A tryptophan on a β-strand, with tyrosines and aliphatic side chains nearby, marks the site addressed here on an FMN-binding flavin reductase domain protein from Treponema. No binding was measured, and all structures and effects described came from computational prediction.

Target: MAFTENFTEVALEKAYELLSGAKTIMVCTKGAKDGQYNVTPYGWFTTYDYEPVSKMLFVSDPSHQAAANVLRTKEFAVCVPKDEDDPLIAQAGSVSSPDADKFALFSIKGERATKIDAKVIPGMSRAIIEFKLARVVEEGSVKIFMGEAVAAWKKA

Starting 66-residue minibinder: GREPPPEEMFEEAAANFRRMFKKTDDPEEKRRSLALFRIFFEEIVKGVRPEHRKKFEEVLEEILKQ

In the starting model, binder helix 1 ran from target Tyr50 to Trp44, while helix 2 lay across the strands bearing target Tyr48, Val59 and Ile144. Salt bridges joined binder Arg2 to target Asp49 and binder Glu43 to target Arg135.

## Variant 1

The predicted outcome of p.Glu3Asn + p.Arg19Gln + p.Leu36Phe was a loss of binding. Binder Leu36 had rested against target Val59, Glu139 and Ile144, where phenylalanine may have been too bulky. The variant could not be placed reliably, and no edit was isolated.

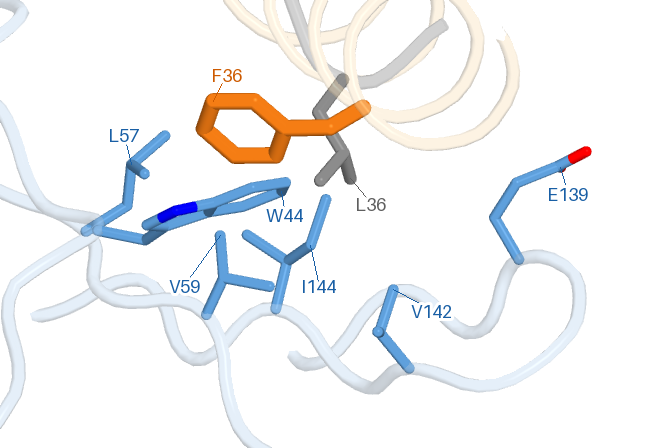
p.Leu36Phe near target Val59, Glu139 and Ile144, with the old side chain gray, the new orange and target residues blue. Throughout, dashed lines are the polar contacts of just the one model drawn; the text counts only contacts that most of the models share.

## Variant 2

The p.Pro5Lys + p.Met9Ser + p.Arg32Asp variant lost predicted affinity. Binder Met9 had lain against target Tyr16, Tyr48 and Tyr50, and binder Arg32 had hydrogen-bonded to target Ser141. No dependable pose emerged, but small, polar serine would plausibly cover those rings poorly.

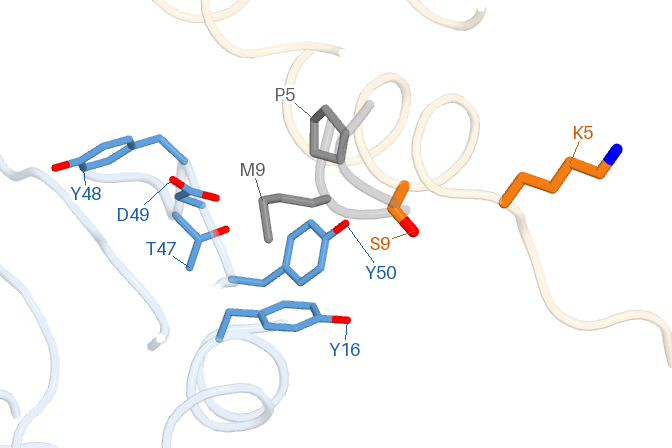
p.Pro5Lys + p.Met9Ser, overlaid on the earlier pose, near target Tyr16, Tyr48 and Tyr50.

## Variant 3

By prediction, p.Pro5Phe + p.Pro6Gln + p.Ile39Asn likely made a looser binder than the running best. The binder's prolines had touched target Tyr50, and its Ile39 target Glu139. Lost nonpolar contact may have contributed, though the new arrangement was uncertain.

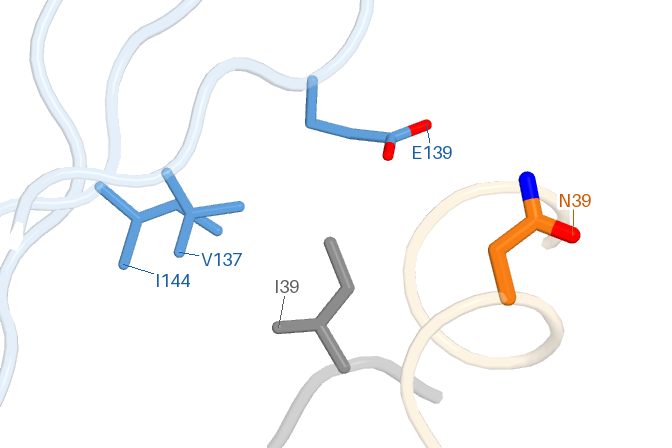
p.Ile39Asn, overlaid on the earlier pose, near target Val137, Glu139 and Ile144.

## Variant 4

According to the structural model, p.Phe40Ile increased binding. Binder Phe40 had contacted target Thr46 and Tyr48, whereas isoleucine reached target Leu57, and binder Ile44 now met Tyr48. The smaller, branched side chain perhaps let helix 2 settle better onto the strands. The edit was carried forward.

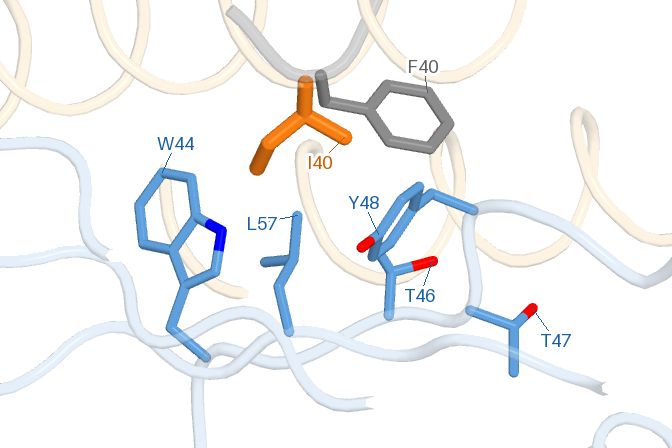
p.Phe40Ile among target Trp44, Thr46, Tyr48 and Leu57.

## Variant 5

p.Arg19Trp + p.Ile39Arg + p.Glu43Trp weakened modelled binding. The edits removed the binder's acidic partner for target Arg135 and put a charge where binder Ile39 had touched target Ile144. Either, or the bulk at position 19, could have hurt; no reliable complex was obtained.

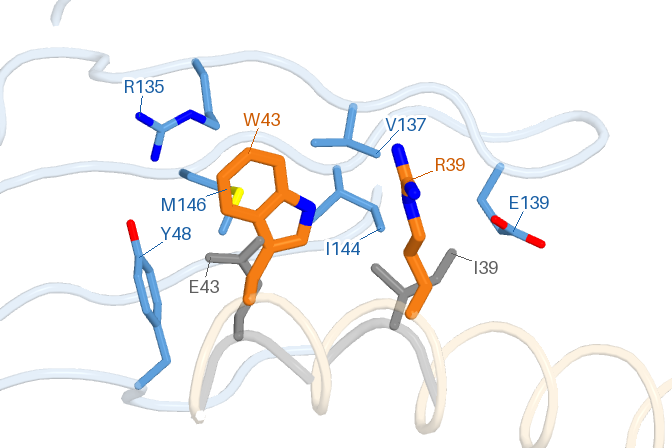
p.Ile39Arg + p.Glu43Trp near target Arg135, Glu139, Ile144 and Met146.

## Variant 6

Predicted binding after p.Ile44Trp was greatly reduced. Binder Ile44 had leaned on target Tyr48, and this edit alone left the binder without a credible placement. The much larger indole probably could not fit against that tyrosine.

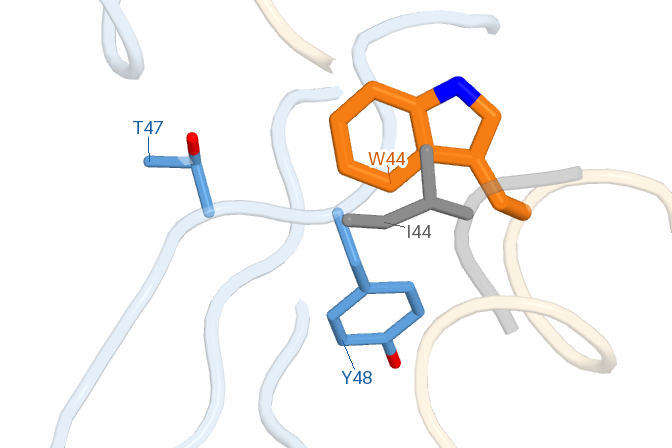
The binder edit p.Ile44Trp beside target Thr47 and Tyr48.

## Variant 7

The computed outcome of p.Pro6Trp + p.Glu12Tyr + p.Leu36Phe was a loss of binding. Binder Glu12 had hydrogen-bonded to the target Gly21 backbone, and binder Leu36 had nestled among target Trp44, Val142 and Ile144. Phenylalanine again accompanied an unresolved pose, suggesting crowding without establishing it.

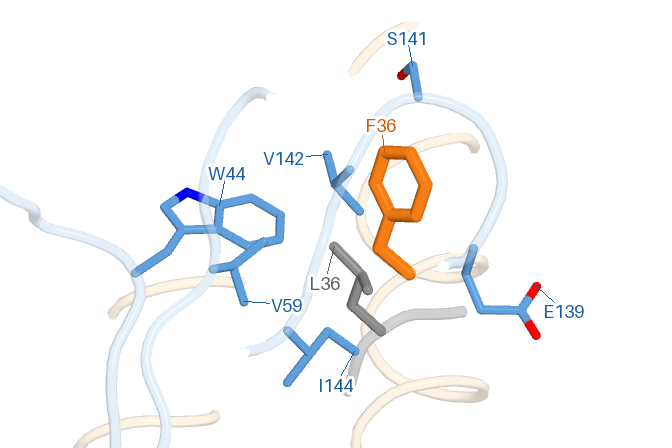
p.Leu36Phe among target Trp44, Val59, Val142 and Ile144.

## Variant 8

The p.Arg19Lys variant lost affinity in the model. Binder Arg19 had hydrogen-bonded to the backbone of target Lys23 and Gly43, which lysine only grazed. Charge was conserved, so the reach and hydrogen bonding of the guanidinium group probably mattered in this setting.

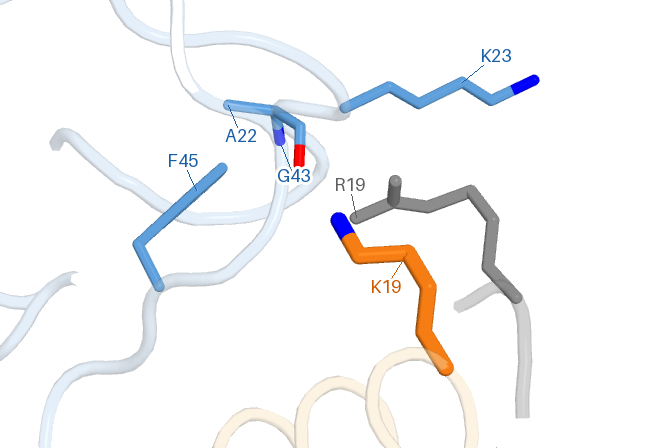
p.Arg19Lys near target Ala22, Lys23 and Gly43.

## Variant 9

p.Leu36Gln likely loosened binding relative to the running best, as modelled. Glutamine gave up leucine's packing against target Trp44 and Ile144 and merely brushed Glu139 and Val142. The salt bridge from binder Arg2 also disappeared. A polar amide apparently suited this largely hydrophobic patch poorly.

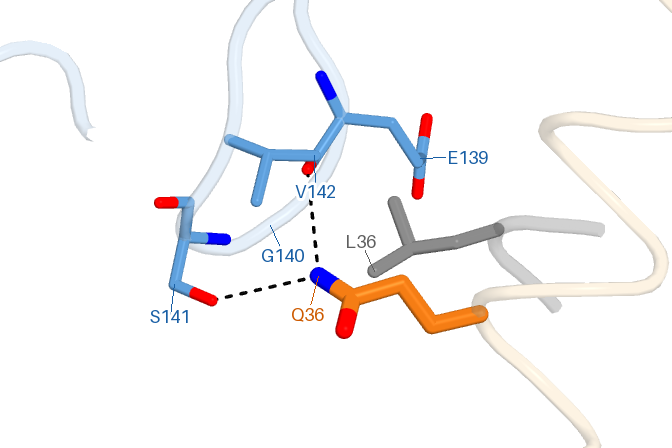
p.Leu36Gln near target Glu139, Ser141 and Val142, with the old binder overlaid on the new pose.

## Variant 10

According to the model, p.Asn16Lys + p.Arg19Tyr left binding essentially unaffected. Binder Tyr19 made no lasting contact, but binder Lys16 took over the hydrogen bond to the target Gly43 backbone and lay along target Trp44 and Phe45. Gain and loss may have cancelled, and neither edit was kept.

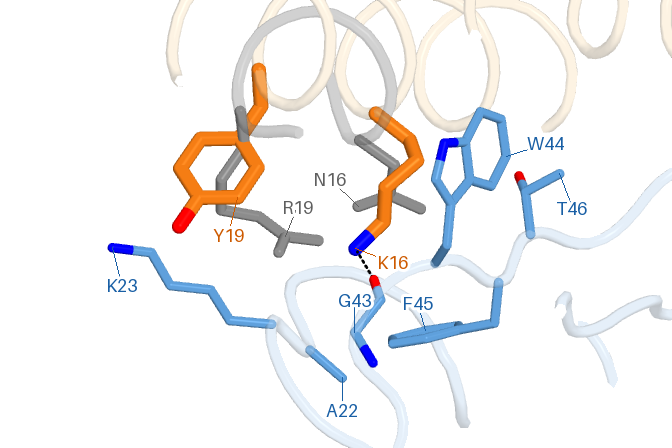
p.Asn16Lys + p.Arg19Tyr near target Lys23, Gly43, Trp44 and Phe45.

## Variant 11

p.Pro5Ile + p.Pro6Met + p.Met9Ile greatly strengthened predicted binding. Binder Ile5 reached target Tyr16 as well as Tyr50, while positions 6 and 9 kept their partners. Binder Arg2 added contact with target Tyr50 and a salt bridge to Glu51. Replacing the prolines may have regularized the helix and covered the tyrosines better, although no edit was isolated. All three were carried forward.

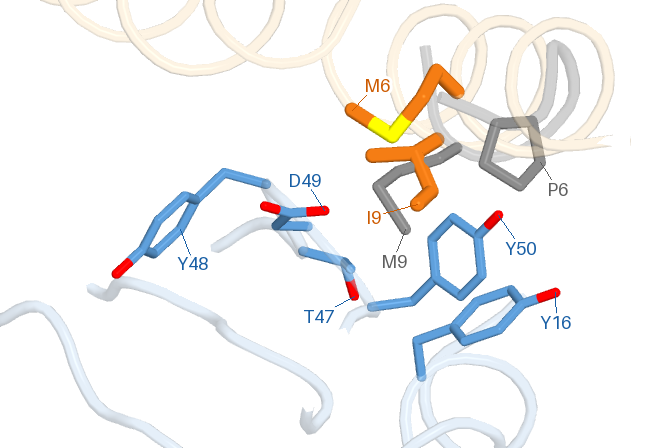
p.Pro6Met + p.Met9Ile near target Tyr16, Tyr48 and Tyr50.

## Variant 12

Computed binding after p.Arg2Tyr + p.Ile5Tyr + p.Met6Ile was sharply reduced. Binder Arg2 had formed salt bridges with target Asp49 and Glu51, which neutral tyrosine cannot do. The other edits may have disturbed packing around target Tyr50, but no trustworthy pose was available.

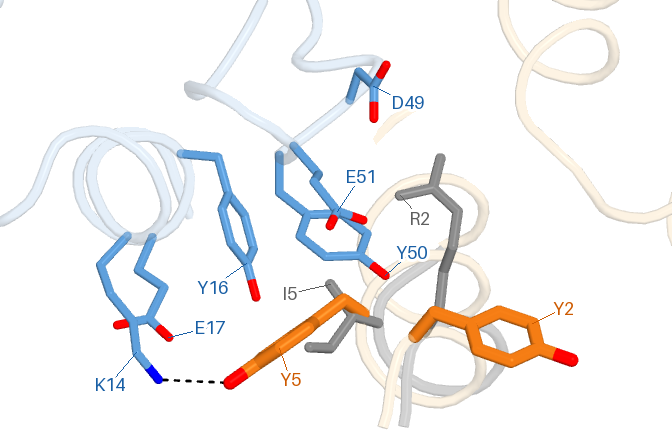
p.Arg2Tyr + p.Ile5Tyr near target Tyr16, Asp49, Tyr50 and Glu51.

## Variant 13

The predicted outcome of p.Gly47Val was a loss of binding. Binder Gly47 had made no consistent contact, whereas valine touched target Tyr48 and Arg135. Other contacts shifted, and binder Arg2 lost its bridge to target Asp49, suggesting that the added bulk displaced the binder.

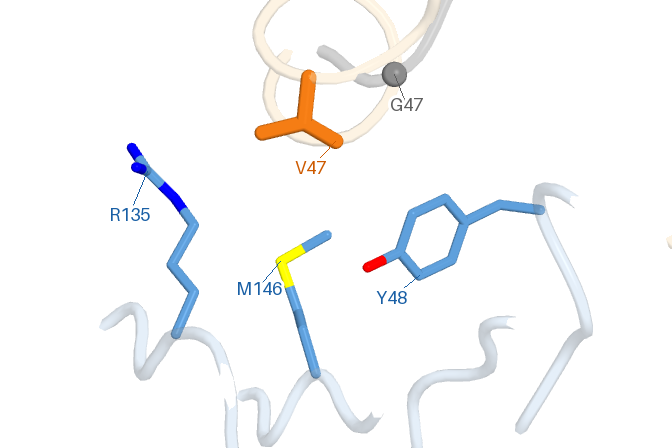
p.Gly47Val near target Tyr48, Arg135 and Met146, with the old binder overlaid on the new pose.

## Variant 14

The p.Val48Ile variant lost modelled affinity. Neither side chain at this binder loop position engaged the target steadily. Binder Leu36 and Ile39 parted from target Val142 and Ile144, respectively, but the contacts did not reveal why.

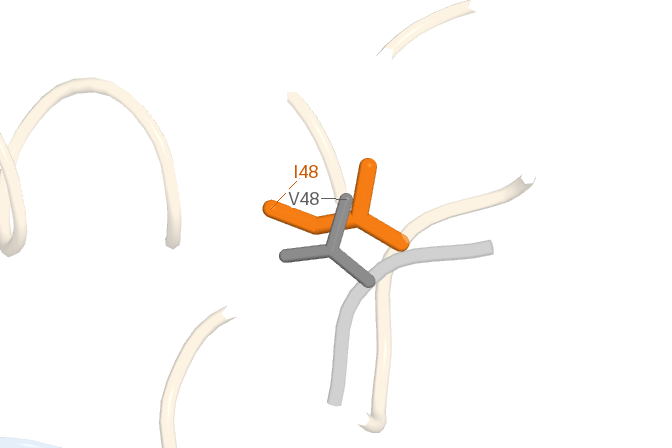
The binder edit p.Val48Ile, with no target residue near enough to draw.

## Variant 15

By prediction, p.Ile9Phe likely gave a looser binder than the running best. Phenylalanine retained isoleucine's partners, including target Tyr16, Tyr48 and Tyr50, yet binder Glu12 lost its hydrogen bond to the target Gly21 backbone. The rigid ring perhaps nudged helix 1 outward.

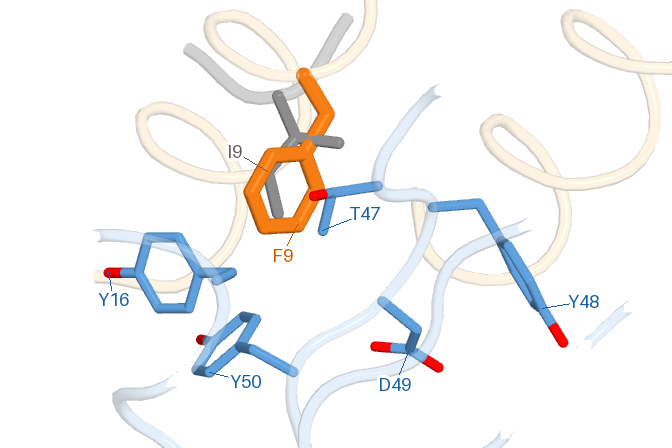
p.Ile9Phe among target Tyr16, Tyr48 and Tyr50.

## Variant 16

According to the model, p.Ala13Met + p.Ile39Thr greatly decreased binding. Binder Met13 added contact with target Tyr48, while binder Thr39 hydrogen-bonded to target Glu139 but lost Ile144. The binder's polar links to target Asp49 and Phe45 also broke. Crowding at position 13, reduced hydrophobicity at 39, or both could have been responsible.

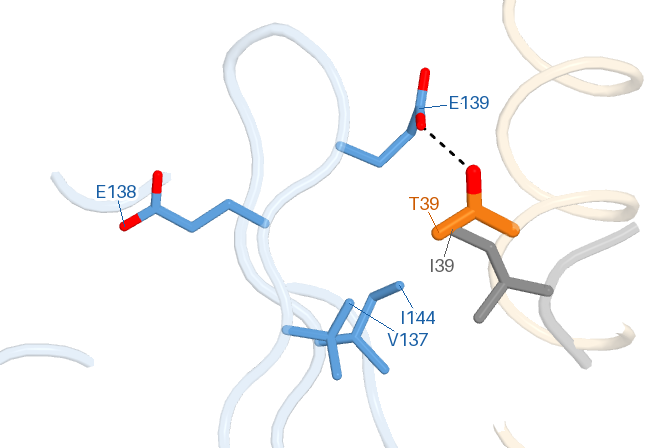
p.Ile39Thr near target Val137, Glu139 and Ile144.

## Variant 17

p.Ser33Ala + p.Leu36Ile strengthened computed binding. Binder Ser33 had only skimmed target Trp44; now Ala33 and Ile36 both pressed against it, and isoleucine retained leucine's other partners. Better nonpolar coverage of the indole plausibly outweighed contacts lost by binder Ile9 and Ile40. Both edits were carried forward.

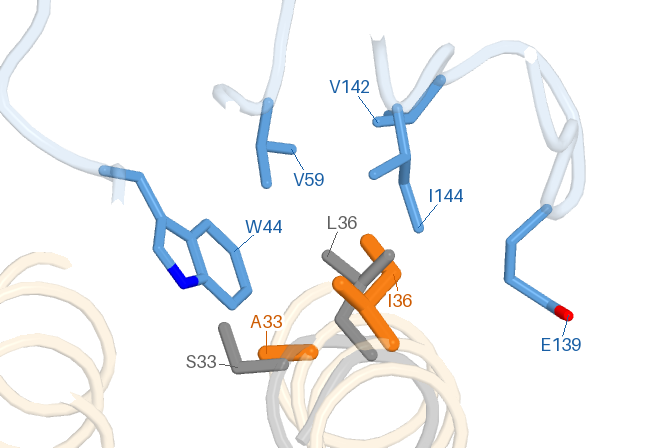
p.Ser33Ala + p.Leu36Ile near target Trp44, Val59, Val142 and Ile144.

## Variant 18

Predicted binding after p.Arg19Tyr + p.Ile44Val was, tentatively, reduced. Binder Val44 still met target Tyr48, but binder Tyr19 scarcely reached target Lys23, and binder Asn16 and Phe17 lost contact with target Trp44. Unlike variant 10, this one lacked a potentially compensating Lys16, although the shorter valine may also have contributed.

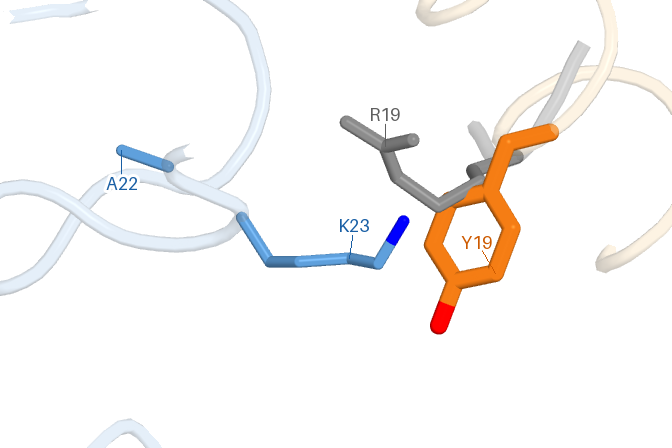
p.Arg19Tyr near target Ala22 and Lys23.

## Final design

The overall best was variant 17, carrying p.Pro5Ile + p.Pro6Met + p.Met9Ile + p.Ser33Ala + p.Leu36Ile + p.Phe40Ile. Its interface was modelled with confidence, and its predicted binding far exceeded that of the start.

Final sequence: GREPIMEEIFEEAAANFRRMFKKTDDPEEKRRALAIFRIIFEEIVKGVRPEHRKKFEEVLEEILKQ

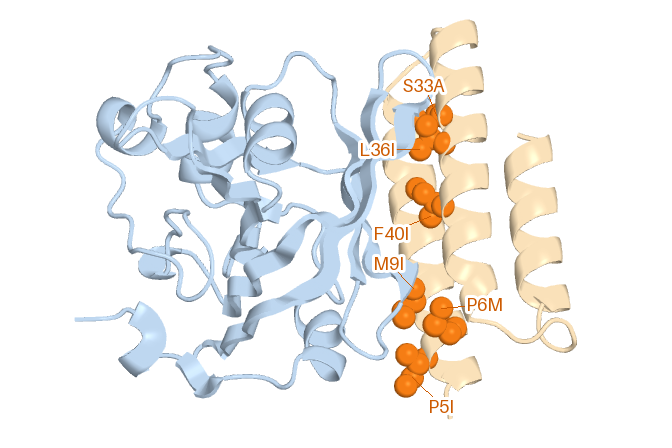
The final complex, with the target pale blue, the binder pale orange and side chains differing from the start as orange spheres.

## What the target favored

The predictions favored a binder core of moderately sized aliphatic side chains. On helix 2, isoleucines at 36, 39, 40 and 44, together with Ala33, covered target Trp44, Tyr48, Leu57, Val59 and Ile144. On helix 1, Ile5, Met6 and Ile9, favored as a group, covered target Tyr16 and Tyr50.

Around this core, the best designs retained polar anchors: binder Arg2 for target Asp49 and Glu51, binder Glu43 for target Arg135, and hydrogen-bond donors at binder positions 16 and 19 near the target Gly43 backbone.

The predictions disfavored aromatic residues at binder positions 9, 40 and 44, glutamine at 36, lysine at 19, and added bulk at 47 or 48. Evidence against phenylalanine at 36, polar residues at 39 and removal of the charged anchors came only from combined edits. Added contact alone was a poor guide, since several variants gained local contacts while losing others elsewhere and were predicted to bind less well.